Engineer: The site on this DUF4180 domain-containing protein from Pseudonocardia mixes greasy side chains with charged groups and exposed backbone. A binder has to cover the first without stranding the others away from water. Ours is a helical minibinder of 80 residues.

The target sequence: MHRMAENVVVVTGAEPRQVLDVLGALDGAGSLELRAAAIVHRDADGALSLDHETGDAVSFTERHPRLGALVTLLLGPIDTLLFGNQLVSLYGAAEQSPEELAIGHLARTVPAGGTAVIADVDEPDPGLLDARLPGATLARRPYADVEREIDATREGSAENG

The starting binder: SLTFKERVQKSESRIRKVVGGGASPAALTIVQLRYGALILFYRAYKDEMTEEQRELMEYLLSFYKEQVEYLEEKLEEMAQ

Folding the sequences together gives this model.
């Protein structure tokens, strides 16, 4: 069976413009498919925001509904209350799974005071991106895991459903 | 760092900005997902909250629910 290697990738420790340029080059060469990307900042209080160049949350979500949903949860109504472990607890029953859920893992990759690129990519060969960013830290989770967690959150808001 | 009340106020303010920009599927998605996350957060932490914090959370949940219903109503009107 042909495997769809769609990942959400979070890149820290590299200049965001450089990361976007590398993604664009690999996309243009056909080495991966870049579906969407956002630059996020985490301030000293742990709150995430979209970078100036990415634009505001509504317009970004209009252009990229799938990645916009993830960004919304990372920015969330309680993004000022959620820091790493709290986000993990939010998206996982701790007694049932000692592993982080996808969104919690991705959120913890962005340190306080840090900047990251978050991208939705189809990666037949993930090593290509890693090789082009040798000084960076990259975290990956399959998009399917992220989607599952987004869907579970959406179901929470539909209390009678 | 912000107090619990200030974080609740900031959350409310952010939602007012999203809703104030007009009804759209993207705005509904944002508010709806944030509401779901708030429900999960409250469920996970309510027993560890003070009474004042629970009152603030109940207020915020009610506010979010009203905004979701408002956006759903507006989008339904626009589709007719």

Analyst: Every structure and outcome here is computed, and none comes from a measured affinity. The binder's second helix supplies most of the starting interface, lying against target residues including T72, P77 and T153, while its first helix reaches target D79 and T80. Each variant makes replacements in the running best, initially the starting binder.

Engineer: Binder R7, in the first helix, touches target T80 and L81 and hydrogen-bonds to the T80 backbone. R34, in the second, rests on target T72. Which way does predicted affinity move with R7K and R34K?

Analyst: It stays about level. K7 keeps the packing but loses the hydrogen bond, while K34 bonds to the backbone of target T72 and G76. The gain may offset the loss.

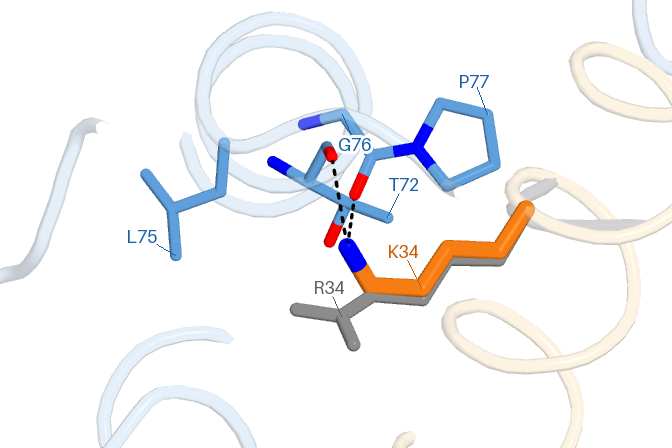
R34K beside target T72, G76 and P77, with the old side chain gray, the new one orange and target residues blue. In every panel, a dashed line is a polar contact in that particular model; the discussion ignores those that don't recur across predictions.

Engineer: In the second helix, A26 touches target T61 and E62, and L33 sits among target A69, I150, T153 and R154. What would you expect A26E with L33R to do to binding?

Analyst: Probably weaken it greatly. The binder can no longer be placed reliably, so its contacts are unknown. An acid beside target E62 and a charge in a largely nonpolar pocket are both plausible causes.

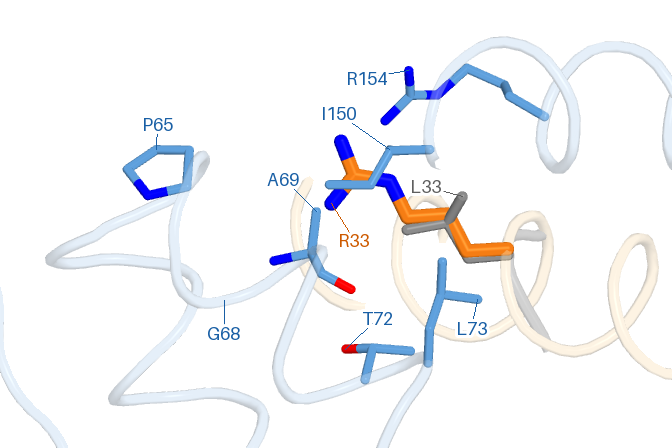
L33R laid onto the earlier design's pose, among target A69, L73, I150 and R154.

Engineer: On the same helix, T29 grazes target T61, and I30 lies against target A57, V58 and T72. Would T29S with I30H strengthen the modelled grip?

Analyst: No, the predicted grip weakens. S29 only brushes target R154. H30 hydrogen-bonds to target T72 but leaves A57. A polar ring may suit this patch poorly, though the two replacements cannot be separated.

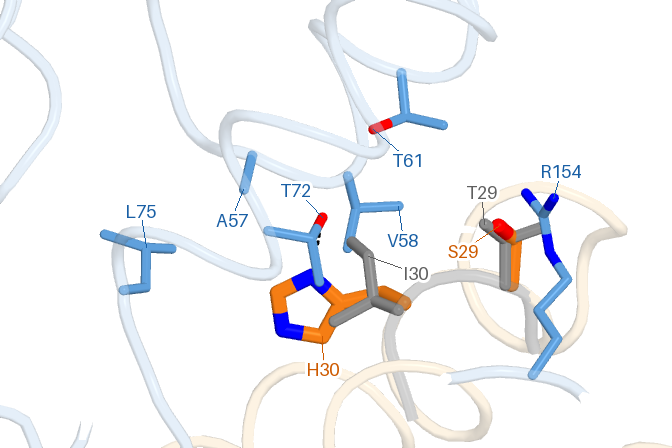
I30H and T29S with target A57, V58, T61, T72 and R154.

Engineer: R14, in the first helix, forms a salt bridge with target D79. Does R14K, together with I30M at that same patch, undermine what the running best does well?

Analyst: Yes, predicted binding suffers. K14 finds no lasting partner, while M30 touches the same target residues as isoleucine did. Either the lost arginine contacts or methionine's greater flexibility could be responsible.

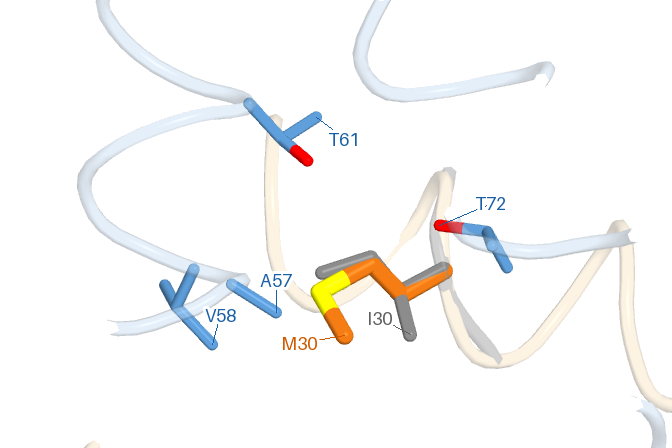
I30M with target A57, V58, T61 and T72.

Engineer: Is predicted binding enhanced by R14H alone, again replacing the partner of target D79?

Analyst: No, it is essentially unaltered. H14 merely skims target P77, and binder F4 and R34 pick up contacts with target L81 and the L75 backbone, respectively. The salt bridge looks dispensable here, which casts some suspicion on I30M in the previous variant.

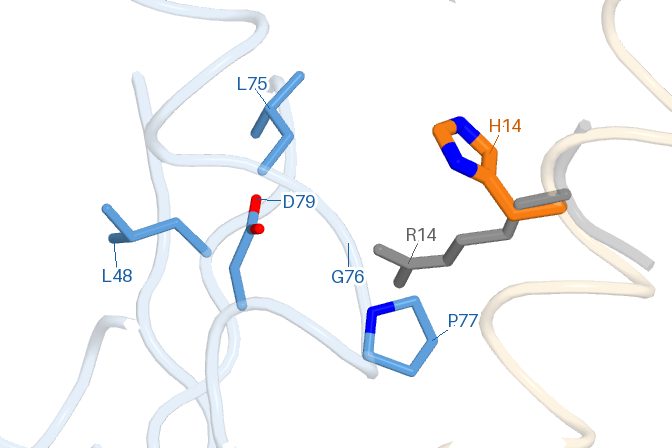
R14H near target L75, P77 and D79.

Engineer: K10, in the first helix, hardly reaches target A47 and T80, and R34 still rests on target T72. Where does computed affinity go with K10R and R34M?

Analyst: Nowhere much. R10 forms salt bridges with target D43 and D79, and M34 lies against target T72 and P77. Salt bridges must repay the cost of shedding water, which may limit their benefit, and position 34 seems able to manage without a charge.

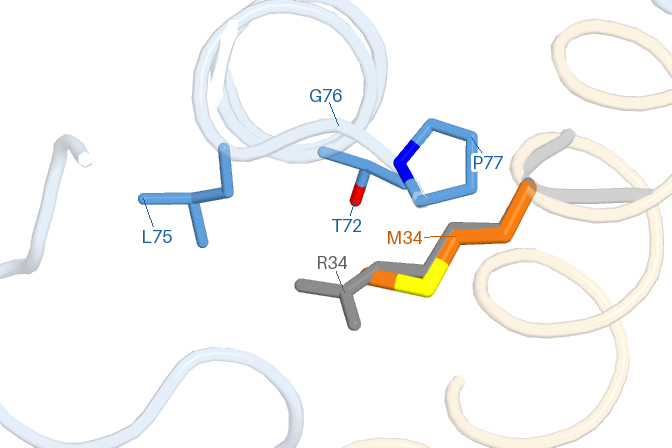
R34M with target T72, L75, G76 and P77.

Engineer: A37 touches target P77, one helical turn from R34 on target T72. What do you expect R34H with A37I to do to binding strength?

Analyst: Probably reduce it. H34 shifts to target G76 and P77, I37 meets target L73 and I78, and binder R14 loses its salt bridge. A short ring at 34 or a branched side chain at 37 may alter how the helix sits.

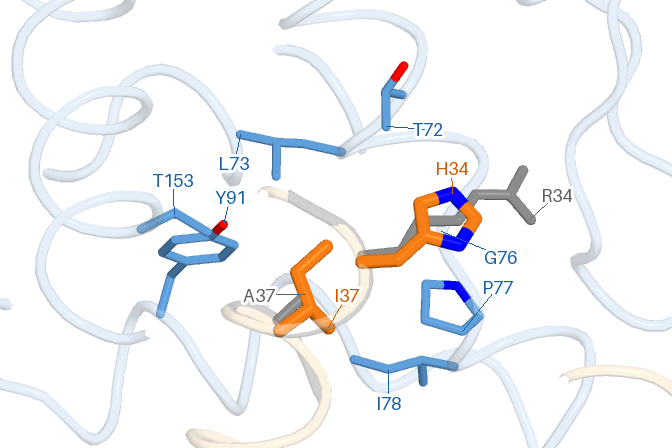
A37I and R34H with target T72, L73, G76, P77 and I78.

Engineer: Further along that helix, L38 leans on target P77, and I39 brushes target G156 and S157. Would L38M with I39L tighten the predicted hold?

Analyst: No, it stays roughly where it was. M38 leaves P77 and only grazes target L81, while L39 settles against target N160. These similar hydrophobic side chains may simply trade one contact for another.

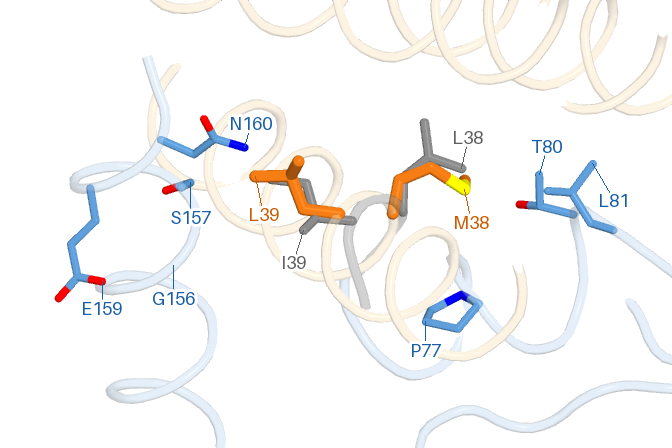
I39L and L38M with target P77, L81, S157 and N160.

Engineer: K10 lies loosely by target A47 and T80, and A37 touches target P77. Does K10T with A37L undermine the running best?

Analyst: No, it keeps pace in the predictions. T10 makes no sustained contact, while L37 reaches target L73, G76, Y91 and T153. Position 37 apparently has room, so size alone would not explain the earlier setback involving isoleucine.

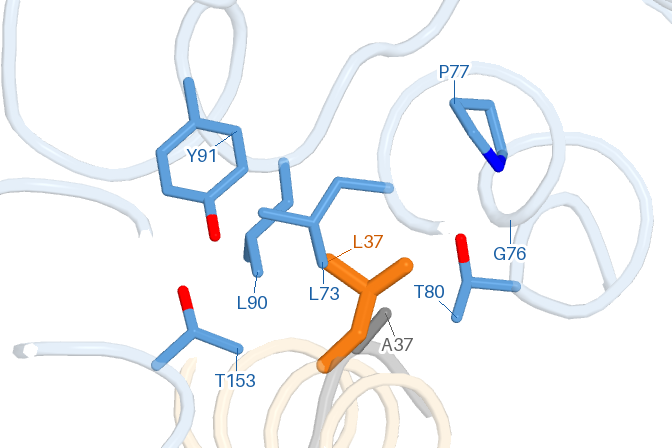
A37L among target L73, G76, Y91 and T153.

Engineer: L33 occupies the pocket by target A69 and I150, and L38 covers target P77. Is modelled binding enhanced by L33Y with L38Q?

Analyst: No, it is sharply diminished, and no trustworthy arrangement of the complex emerges. Tyrosine may fit the pocket poorly, or glutamine may be too polar a cover for the proline ring.

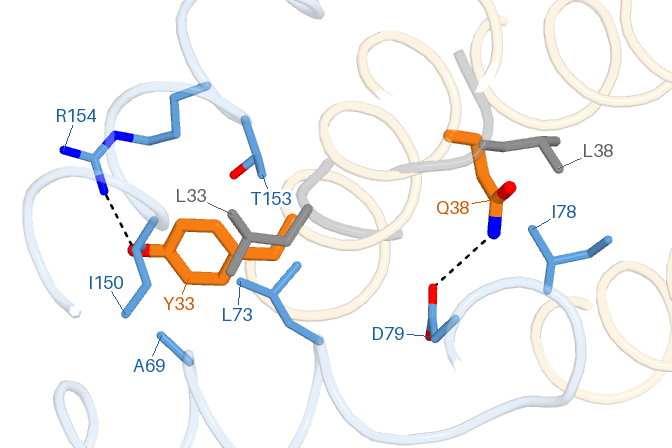
L33Y and L38Q with target A69, L73, I78, I150 and R154.

Engineer: I30 contacts target A57, V58 and T72. In which direction does I30V move predicted affinity?

Analyst: It stays put. V30 gives up A57 but keeps the other two, and binder T29 now rests on target T61. Valine shares isoleucine's nonpolar, beta-branched character, which histidine and methionine do not fully match, and that may be what this patch prefers.

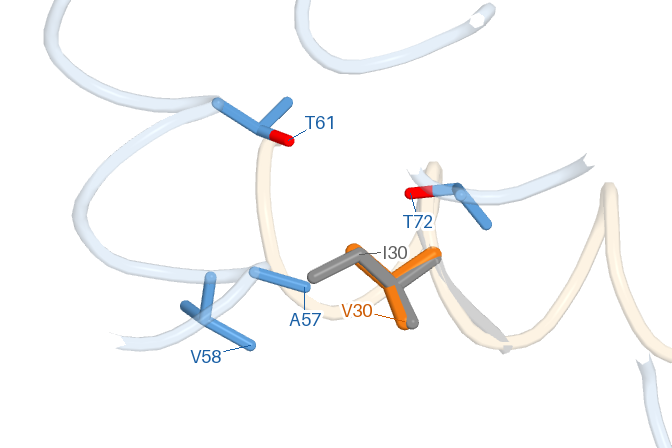
I30V with target A57, V58, T61 and T72.

Engineer: G20, in the first helix, has no regular target contact, and T29 only grazes target T61. What would you expect from G20A with T29E?

Analyst: Probably stronger binding. This becomes the running best, and both replacements carry forward. E29 forms a salt bridge with target R154, and binder R14 and R34 gain hydrogen bonds to the backbone of target L75 and T72, respectively. The charge pair is an appealing explanation, but A20, though still off the interface, could help by steadying its helix.

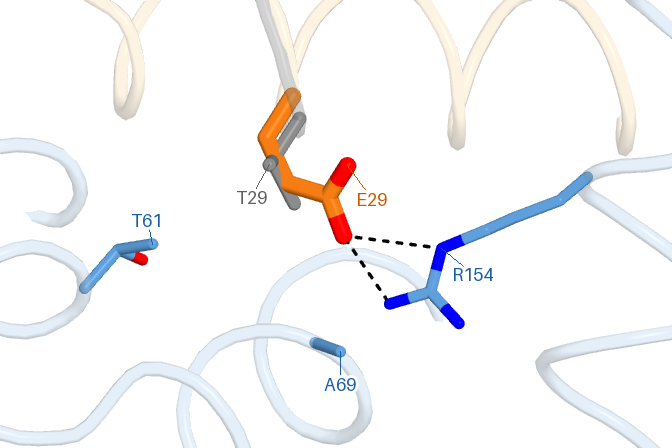
T29E with target T61, A69 and R154.

Engineer: L33 now touches target A69, T72 and R154, with L38 still on target P77. Would L33V with L38F strengthen the computed grip?

Analyst: No, the predicted grip is far weaker. V33 contacts target T72 and L73 but loses A69 and R154. F38 spreads across target P77, T80 and L81. Valine may be too short for the pocket, or the phenyl ring may displace the helix.

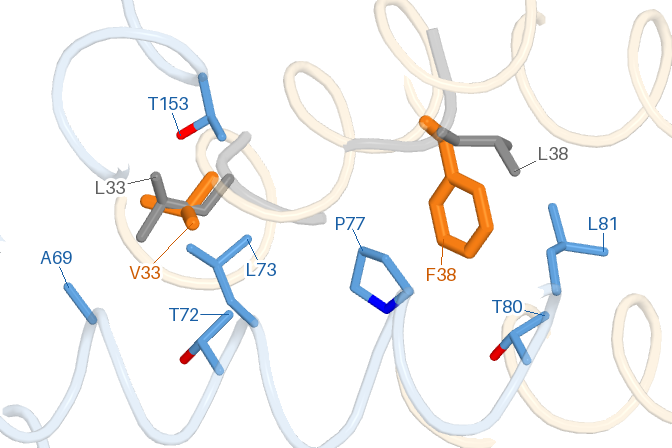
L33V and L38F with target A69, T72, L73, P77 and L81.

Engineer: E29 pairs with target R154, which L33 also touches. Does E29Q with L33Y undermine what the running best achieves?

Analyst: Yes, severely, according to the prediction. Q29 trades the salt bridge for a hydrogen bond to the backbone of target P65. Y33 lies among target A69, L73, I150 and R154, but binder I30 and R34 lose packing against target T72 and G76, respectively. The larger ring may unsettle its neighbours, and the missing charge may add to the cost.

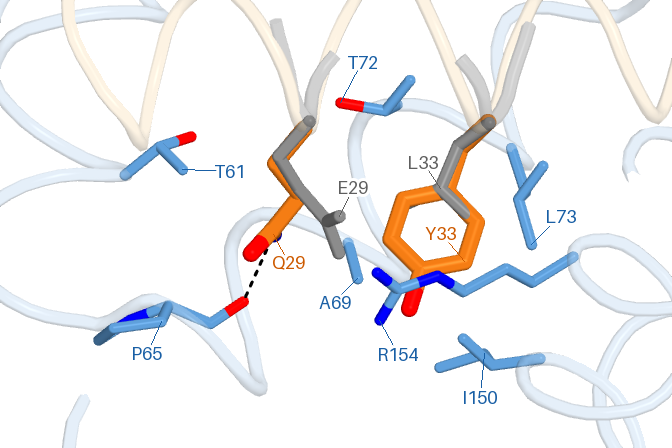
L33Y and E29Q with target P65, A69, L73, I150 and R154.

Engineer: A26 sits against target T61 and E62, a turn from E29 and its bridge to target R154. Is predicted binding enhanced by A26G with E29D?

Analyst: No, it is about the same. D29 keeps the bridge and touches target T61, and the G26 backbone hydrogen-bonds to target E62. This suggests that either acid can serve at 29.

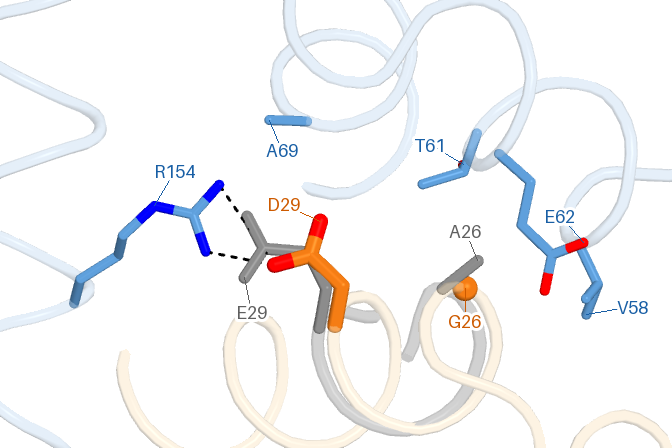
A26G and E29D with target T61, E62 and R154.

Engineer: R43, late in the second helix, has a salt bridge to target E159 and a hydrogen bond to target N160. Which way does computed affinity move with R43K?

Analyst: Upward, so K43 joins A20 and E29 in the running best. The lysine makes no persistent contact with the target. This replacement stands alone and earns the credit, but the contacts do not explain the gain.

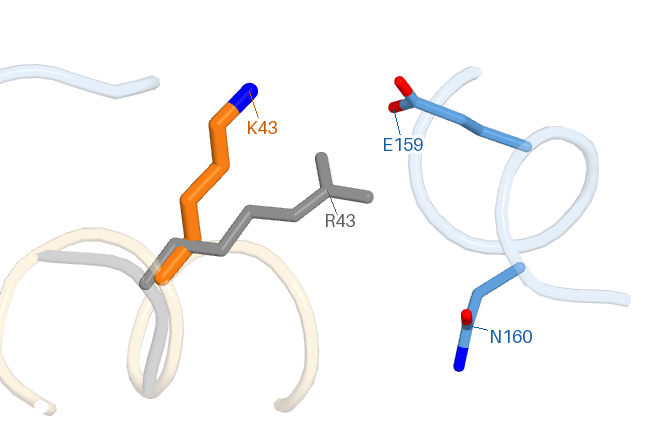
R43K with target E159 and N160.

Engineer: I39 now lies against target S157 and N160, while V68, in the third helix, has no stable target contact. What do you expect I39V with V68I to do to binding?

Analyst: Probably weaken it. V39 keeps N160 but loses S157, and I68 stays off the interface. Binder Y64 leaves target P77, although K43 gains a bridge to target E159. Shortening residue 39 may cost useful packing, or I68 may shift the third helix.

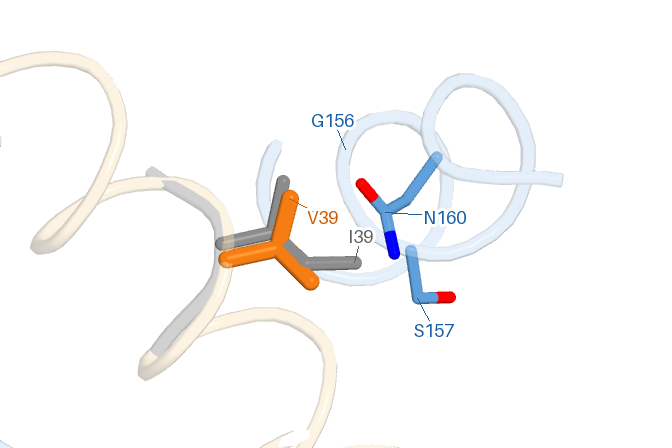
I39V with target G156, S157 and N160.

Engineer: Would I39V alone, at that same contact with target S157 and N160, strengthen the modelled grip?

Analyst: No, it too is predicted to loosen it, so V68I is not needed for a loss. V39 only skims target G156, and binder K10 and L33 lose packing against target T80 and R154, respectively. Since leucine was tolerated earlier, valine probably lacks the reach.

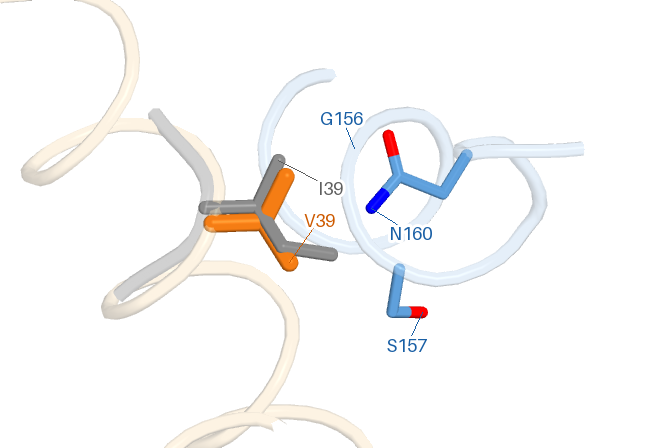
I39V alone, beside target G156, S157 and N160.

Engineer: Which design comes out best overall?

Analyst: The one carrying G20A, T29E and R43K. It is predicted to bind far better than the start, with a confidently modelled interface.

Its sequence: SLTFKERVQKSESRIRKVVAGGASPAALEIVQLRYGALILFYKAYKDEMTEEQRELMEYLLSFYKEQVEYLEEKLEEMAQ

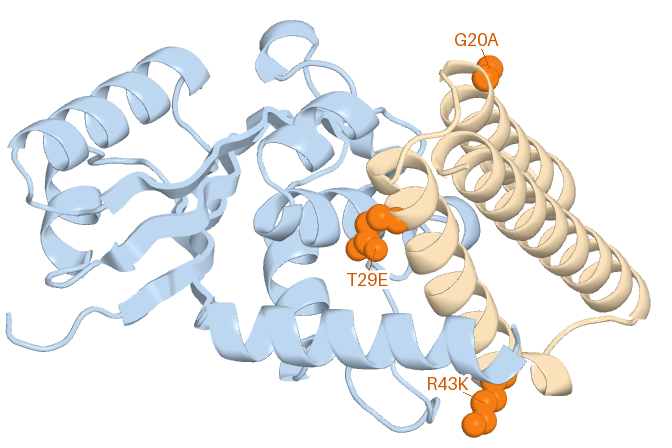
The whole final complex, with the target pale blue, the binder pale orange and side chains that differ from the start as orange spheres.

Engineer: What does this target want from a binder?

Analyst: The predictions favor a largely hydrophobic face on the second helix. That means isoleucine or valine at 30 against target V58 and T72, leucine at 33 between target A69 and R154, and isoleucine or leucine at 39 by target N160. Binder L40, F41 and Y45 extend this face, though no variant tests them. At the edge, the favored design has an acid at 29 facing target R154, accompanied by alanine at 20, and lysine over arginine at 43. Binder R7, R14 and R34 hydrogen-bond to the target backbone, yet each is replaced in some variant at little predicted cost.

The predictions argue most against replacing L33: every such variant fares far worse, although each carries a second replacement. They also disfavor valine at 39 and, less certainly, histidine or methionine at 30 and the pairing of H34 with I37. They favor side chains that fit, and extra contacts alone bring no dependable gain.